# Design review: a nanobody against a Flavobacteriales DUF493 protein

The starting design is a nanobody (VHH) that meets its target, a DUF493 domain-containing protein from a Flavobacteriales bacterium, mainly through CDR3. All structures and binding outcomes here are computed, not measured.

Target sequence: MDKYKGLKEKLSKQEFPCKYMFKFIITQAKLVELNPYFKDAQIKTKPSSKGTYISFTAVVIAVSADEIIERYKSLSHIEGLISL

Starting design: QVQLVESGGGSVQAGGSLRLSCAASGNVSRLVLMGWFRQGPGKEREGVASIIRPLGTIYYTDSVKGRFTISQDNAKNTIYLQMNSLKPEDTAMYFCAGAVRLVGVPLSVDQYDYWGRGTQVTVSS

Co-folded model of the target and the binder:
């Protein structure tokens, strides 16, 4: 079963290169796991009012759908990750 | 180690209502996504409604919008599906599902790691 099938279908309609926004909701404790994957990106974070969750936005210039999919696959070990 | 137990299924005439419950137990803090799926006779399992638990964000399949309502009670680790204006085509086994992360489409079967055994809903004309 391919967890990325729906995303691949959306990306098949996208022209490249393009600006692509990764938007995640994750706990503060897990934030350190995200940063290494987006060193090449414009990053913005916003804490929740309770401080439990972080809105993490990273904008990259993506050259292909495969690049985006591989980025999501590299994050697949992170439990609690919510990709918006 | 998450267990999901559905309840509230049954038989009802068209136009009627039912309320499904799904109690989660075990390591429930891992669940960031919960939802309801259904499988009718001879059909594939399809997403009905889902909720991102920490955010409260809700998704519905088009055929149930305005008729079904998903909700949660985090103190009880339970989600609900209020089904109003039921139609014979809503007849299906309804499954509760849970996931430890969301990547992609919230109503896709592929997103979910844990499944209940299902509860039957039968809507007669």

Numbering runs sequentially along each chain, without an antibody scheme. Binder V100 and L102 form backbone hydrogen bonds with the target's C-terminal loop at G80, L81 and S83. Binder V32, I52, P54 and L102 gather around target I82. The rest of CDR3 reaches the target's helices and N-terminus, where binder D113 forms a salt bridge with target K3.

## Candidate 1: I52G and Q111M

In CDR2, I52 rests on target I82, while Q111 in CDR3 hydrogen-bonds to the backbone of target K3. The I52G/Q111M variant is predicted to lose affinity. No reliable pose emerges, so lost packing and a lost hydrogen bond are only possible causes.

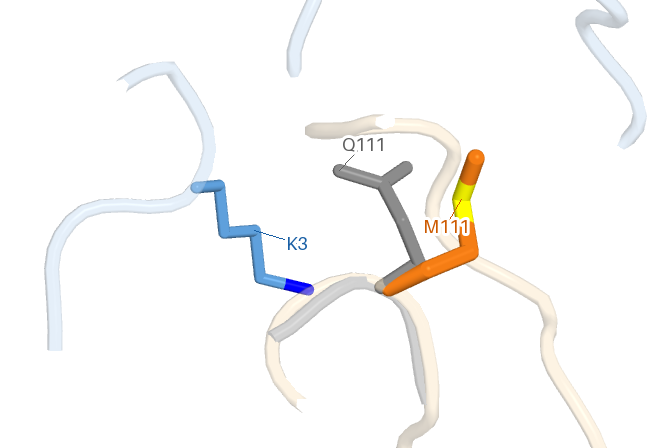
Q111M beside target K3, laid onto the earlier design's pose, with the old side chain gray, the new one orange and the target blue. Dashes in these pictures mark polar contacts in a single prediction; a bond that most other predictions lack is treated as absent in the text.

## Candidate 2: P54V and L55K

In CDR2, P54 touches target Y53 and I82, and L55 touches target I25. Carrying P54V and L55K, the modelled complex appears about as stable as the running best, and neither is kept. Valine retains only the Y53 contact, while lysine still lies against I25, perhaps using its aliphatic stem in place of leucine.

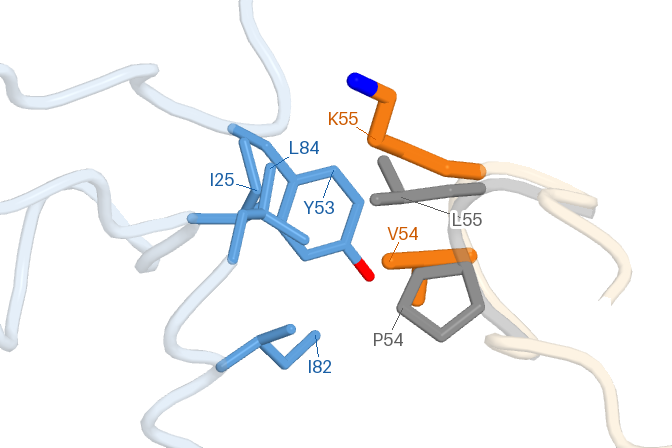
P54V and L55K with target I25, Y53, I82 and L84.

## Candidate 3: I52Y and Q111Y

Tyrosines replace binder I52, on target I82, and binder Q111, at the target K3 backbone. The short version: binding is expected to worsen. The variant cannot be placed with confidence. A ring might crowd the cluster around I82, but either substitution could be responsible.

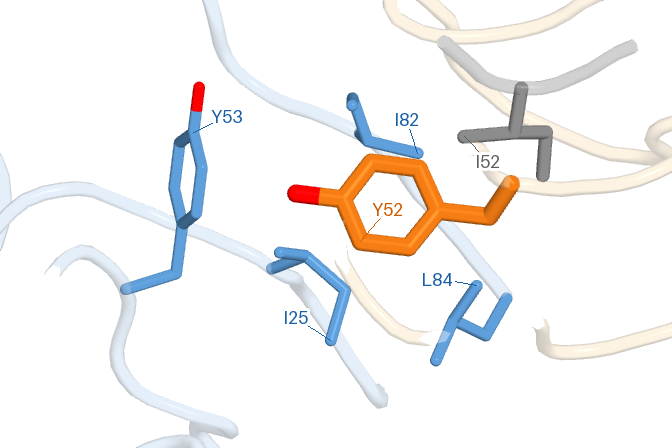
I52Y with target I25, Y53, I82 and L84.

## Candidate 4: R30M

R30 in CDR1 forms a salt bridge with target E79. Judged against the running best, R30M confers essentially no change in predicted binding and is not adopted. Methionine leans on E79, suggesting that a long neutral side chain can make up for the charge pair.

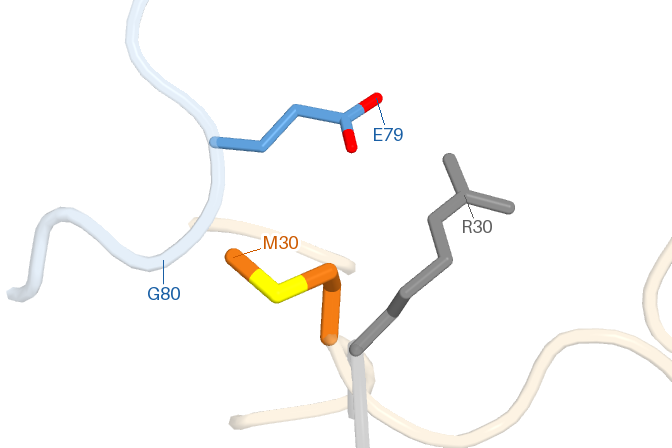
R30M with target E79 and G80.

## Candidate 5: R101Y and V103N

In CDR3, R101 contacts target S76 and hydrogen-bonds to its backbone, close to the like charge of target K3. Binder V103 sits against target Y4 and Y72. The computed binding call for R101Y with V103N is a loss. There is no dependable pose to explain it, though a polar amide may be a poor partner for those aromatic rings.

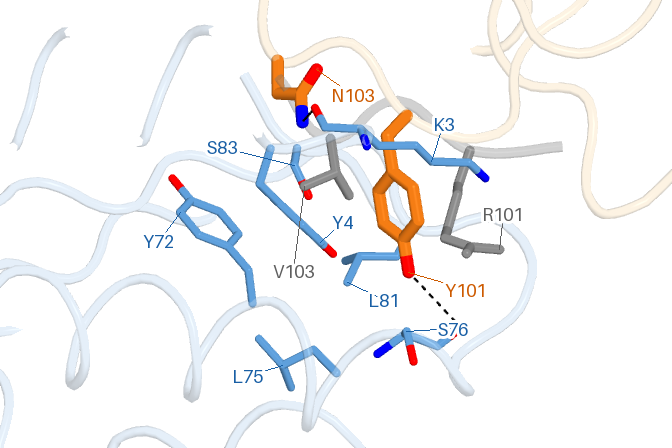
R101Y and V103N with target K3, Y4, Y72, S76 and L81.

## Candidate 6: L55Y and D110Q

Binder L55 contacts target I25, and D110 in CDR3 lies along target M1, D2 and K3. The L55Y/D110Q variant is expected to lose affinity. Its placement is uncertain. Removing a negative charge near K3 may contribute, as may the added bulk in CDR2.

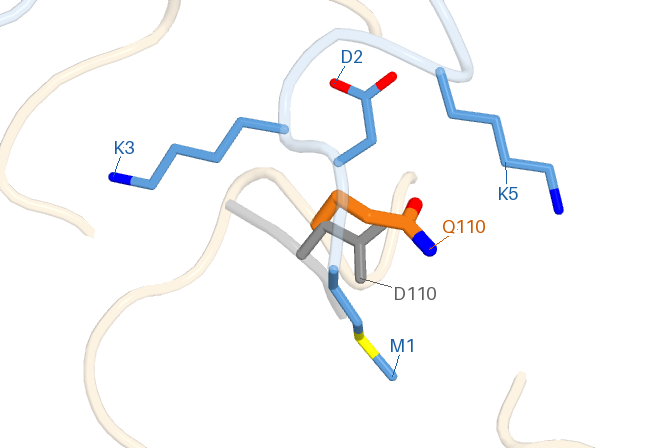
D110Q with target M1, D2, K3 and K5.

## Candidate 7: L102D and D110N

Binder L102 pairs its backbone with target L81 and S83 and covers I82, while binder D110 meets the target's N-terminus. Carrying L102D and D110N, the modelled complex appears less stable than the running best. No trustworthy pose results. Burying a carboxylate against I82 would plausibly be costly, but that effect cannot be separated from D110N.

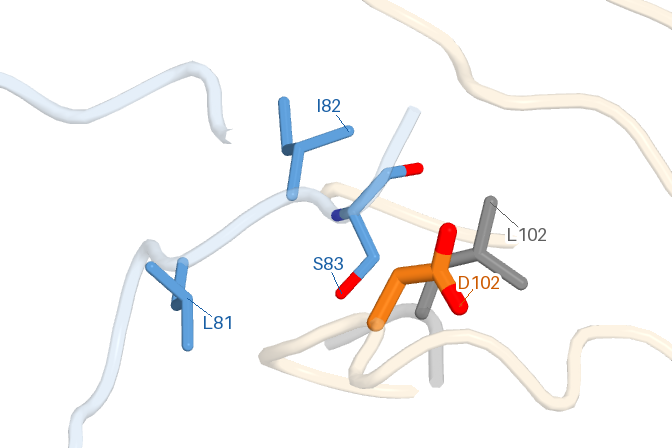
L102D with target L81, I82 and S83.

## Candidate 8: P54Y

Binder P54 nestles against target Y53 and I82. In short, the prediction for P54Y is worse binding. The new contacts cannot be read reliably. Since valine is tolerated here alongside L55K, tyrosine's size seems a likelier cause than the loss of proline.

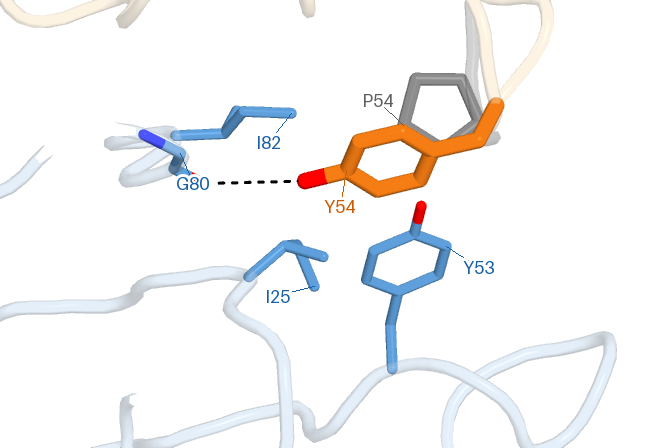
P54Y with target I25, Y53, G80 and I82.

## Candidate 9: R101N

Binder R101 hydrogen-bonds to the target S76 backbone while holding a positive charge near target K3. Judged against the running best, R101N confers greatly improved predicted binding, and this candidate becomes the running best.

Asparagine keeps the S76 bond, adds one to the backbone of target I78 and settles against target L81, although binder Q111 loses its bond to K3. The gain probably combines relief from charge repulsion with the fit of a short amide to exposed backbone.

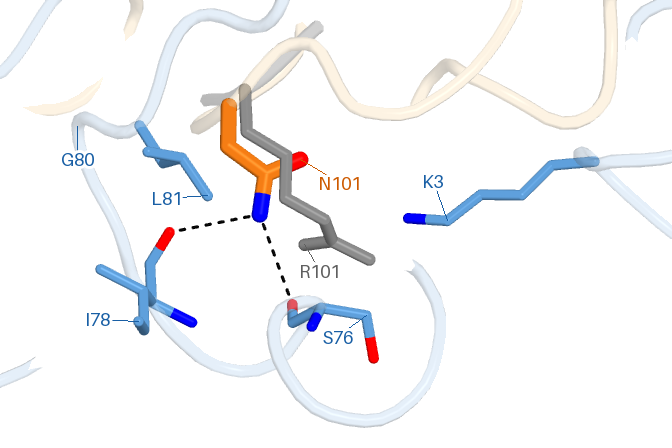
R101N with target K3, S76, I78, G80 and L81.

## Candidate 10: L55Y

Binder L55, on target I25, now changes alone. The computed binding call for L55Y is a loss. Tyrosine keeps I25, reaches target K50 and hydrogen-bonds to target S48, while binder S108 gains contact with target K3. These added contacts do not explain the decline.

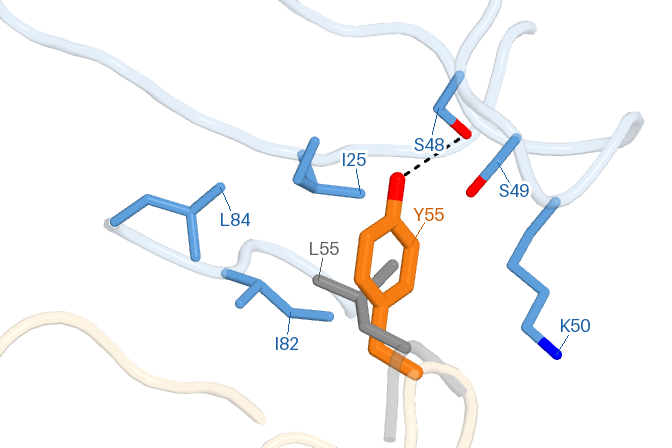
L55Y with target I25, S48, S49 and K50.

## Candidate 11: R30Y and N101W

Binder R30 pairs with target E79, and binder N101 bonds to the backbone of target S76 and I78. The R30Y/N101W variant is predicted to lose affinity. Tyrosine touches target K30, E79 and G80, and tryptophan spreads over target K3, Y4, Y72, L75, S76 and L81. The broader packing apparently fails to repay the lost hydrogen bonds and salt bridge, though neither substitution is isolated.

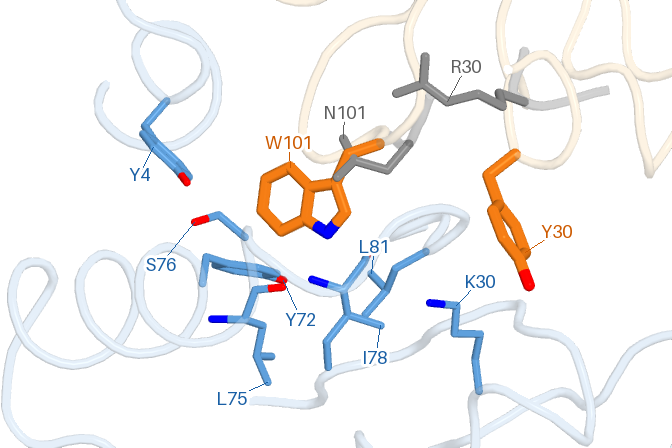
N101W and R30Y with target Y4, K30, Y72, S76, I78 and L81.

## Candidate 12: R30T

Threonine replaces binder R30, the salt-bridge partner of target E79. Carrying R30T, the modelled complex appears less stable than the running best. Threonine only grazes E79, while binder V32 picks up target G80. Given the earlier tolerance of methionine, reach may matter more than charge here.

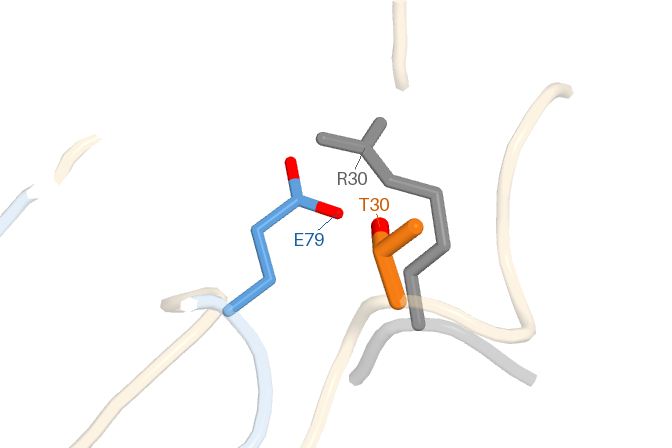
R30T with target E79.

## Candidate 13: T57R and V103I

T57 in CDR2 has no consistent target contact, and binder V103 rests on target Y72 in the running best. The short version for T57R with V103I: better predicted binding, and both are carried forward. Isoleucine spans target Y72 and L81, while arginine brushes target L84. The extra carbon may fill hydrophobic space, and arginine may favor the target's C-terminus, but their shares are unknown.

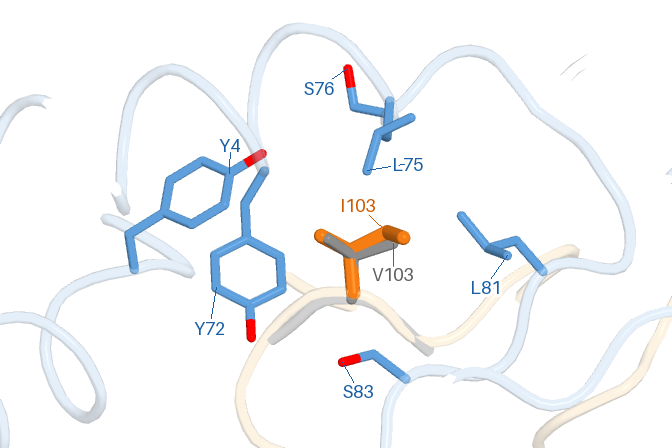
V103I with target Y4, Y72, L75, S76 and L81.

## Candidate 14: R53I and V105E

R53 in CDR2 makes no lasting contact with the target, and V105 in CDR3 only skims target K3. Judged against the running best, R53I with V105E confers improved predicted binding, and both are kept.

Binder E105 forms a backbone-to-backbone hydrogen bond with K3, binder I103 gains target S76, and binder I53 remains unengaged. Glutamate may help draw the loop toward the lysine, though no salt bridge appears and R53I could act indirectly.

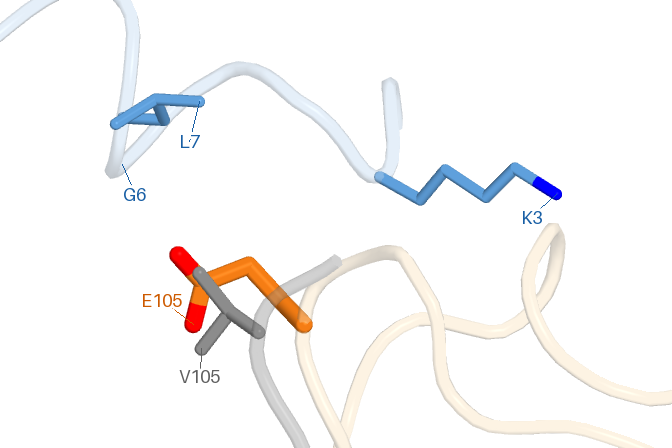
V105E with target K3, G6 and L7.

## Candidate 15: I103Y

Binder I103 now sits among target Y4, Y72, S76 and L81. The computed binding call for I103Y is a large loss. Tyrosine keeps Y72 and L81 and reaches target F24, but leaves Y4 and S76. Binder N101 trades its bond to S76 for one to target G80, and binder E105 and S108 lose their bond and packing, respectively, at target K3. The ring seems to push the surrounding loop out of position.

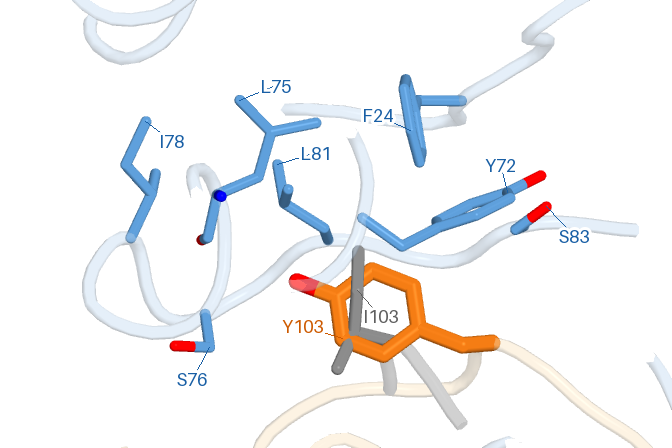
I103Y with target F24, Y72, S76 and L81.

## Candidate 16: L107I

L107 in CDR3 has no persistent contact with the target. The L107I variant is predicted to keep roughly the affinity of the running best and is not retained. Isoleucine makes a glancing contact with target M1, probably too little to matter.

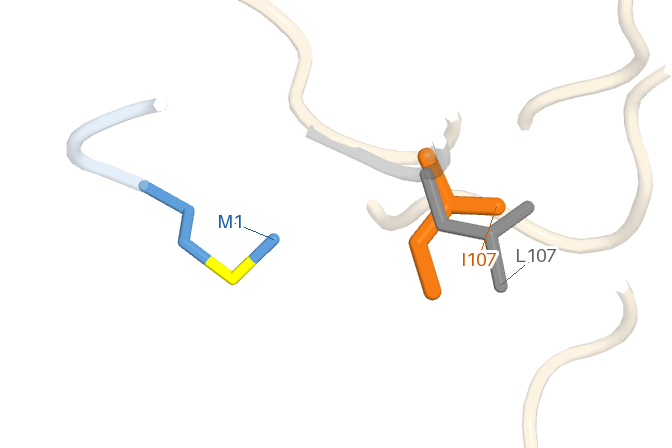
L107I with target M1.

## The overall best design

Candidate 14 is the overall best, carrying R53I, T57R, R101N, V103I and V105E. It is predicted to bind far better than the starting design, with a confidently modelled interface.

Final design: QVQLVESGGGSVQAGGSLRLSCAASGNVSRLVLMGWFRQGPGKEREGVASIIIPLGRIYYTDSVKGRFTISQDNAKNTIYLQMNSLKPEDTAMYFCAGAVNLIGEPLSVDQYDYWGRGTQVTVSS

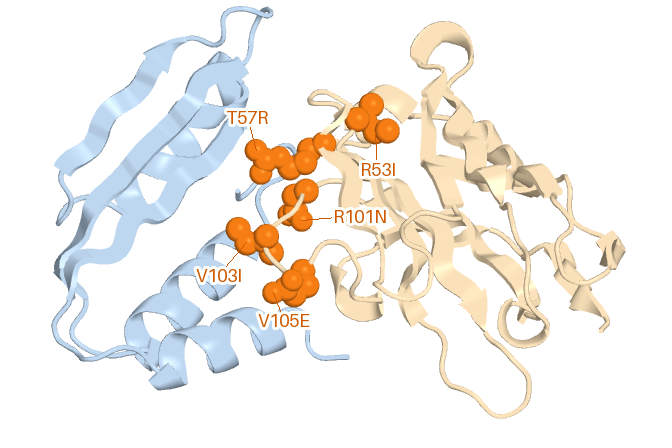
The whole final complex, with the target pale blue, the binder pale orange and the side chains that differ from the start as orange spheres.

## What this target wants from a binder

The predictions favor backbone pairing between binder V100 and L102 and the target's C-terminal loop, with aliphatic side chains at binder positions 32, 52, 54 and 102 around target I82. The clearest preference is for asparagine at binder position 101, a short neutral amide that bonds to the target backbone at S76 and I78. Binder position 30 appears to need a long side chain to reach target E79.

The predictions also favor isoleucine at binder position 103, against target Y72 and L81, arginine at 57, near target L84, and glutamate at 105, near target K3. Each comes from a paired substitution, so its own contribution is uncertain. Binder S108, D110 and Q111 complete the contact with the target's N-terminus.

They argue against positive charge at binder position 101, a short side chain at 30, and tyrosine at 54, 55 and especially 103. Substitutions at binder positions 52, 102, 110 and 111, and aromatic rings at 101, also fare poorly, though only tested in pairs. On this surface, preserving hydrogen bonds to the target's backbone appears to matter more than adding bulk to touch more residues.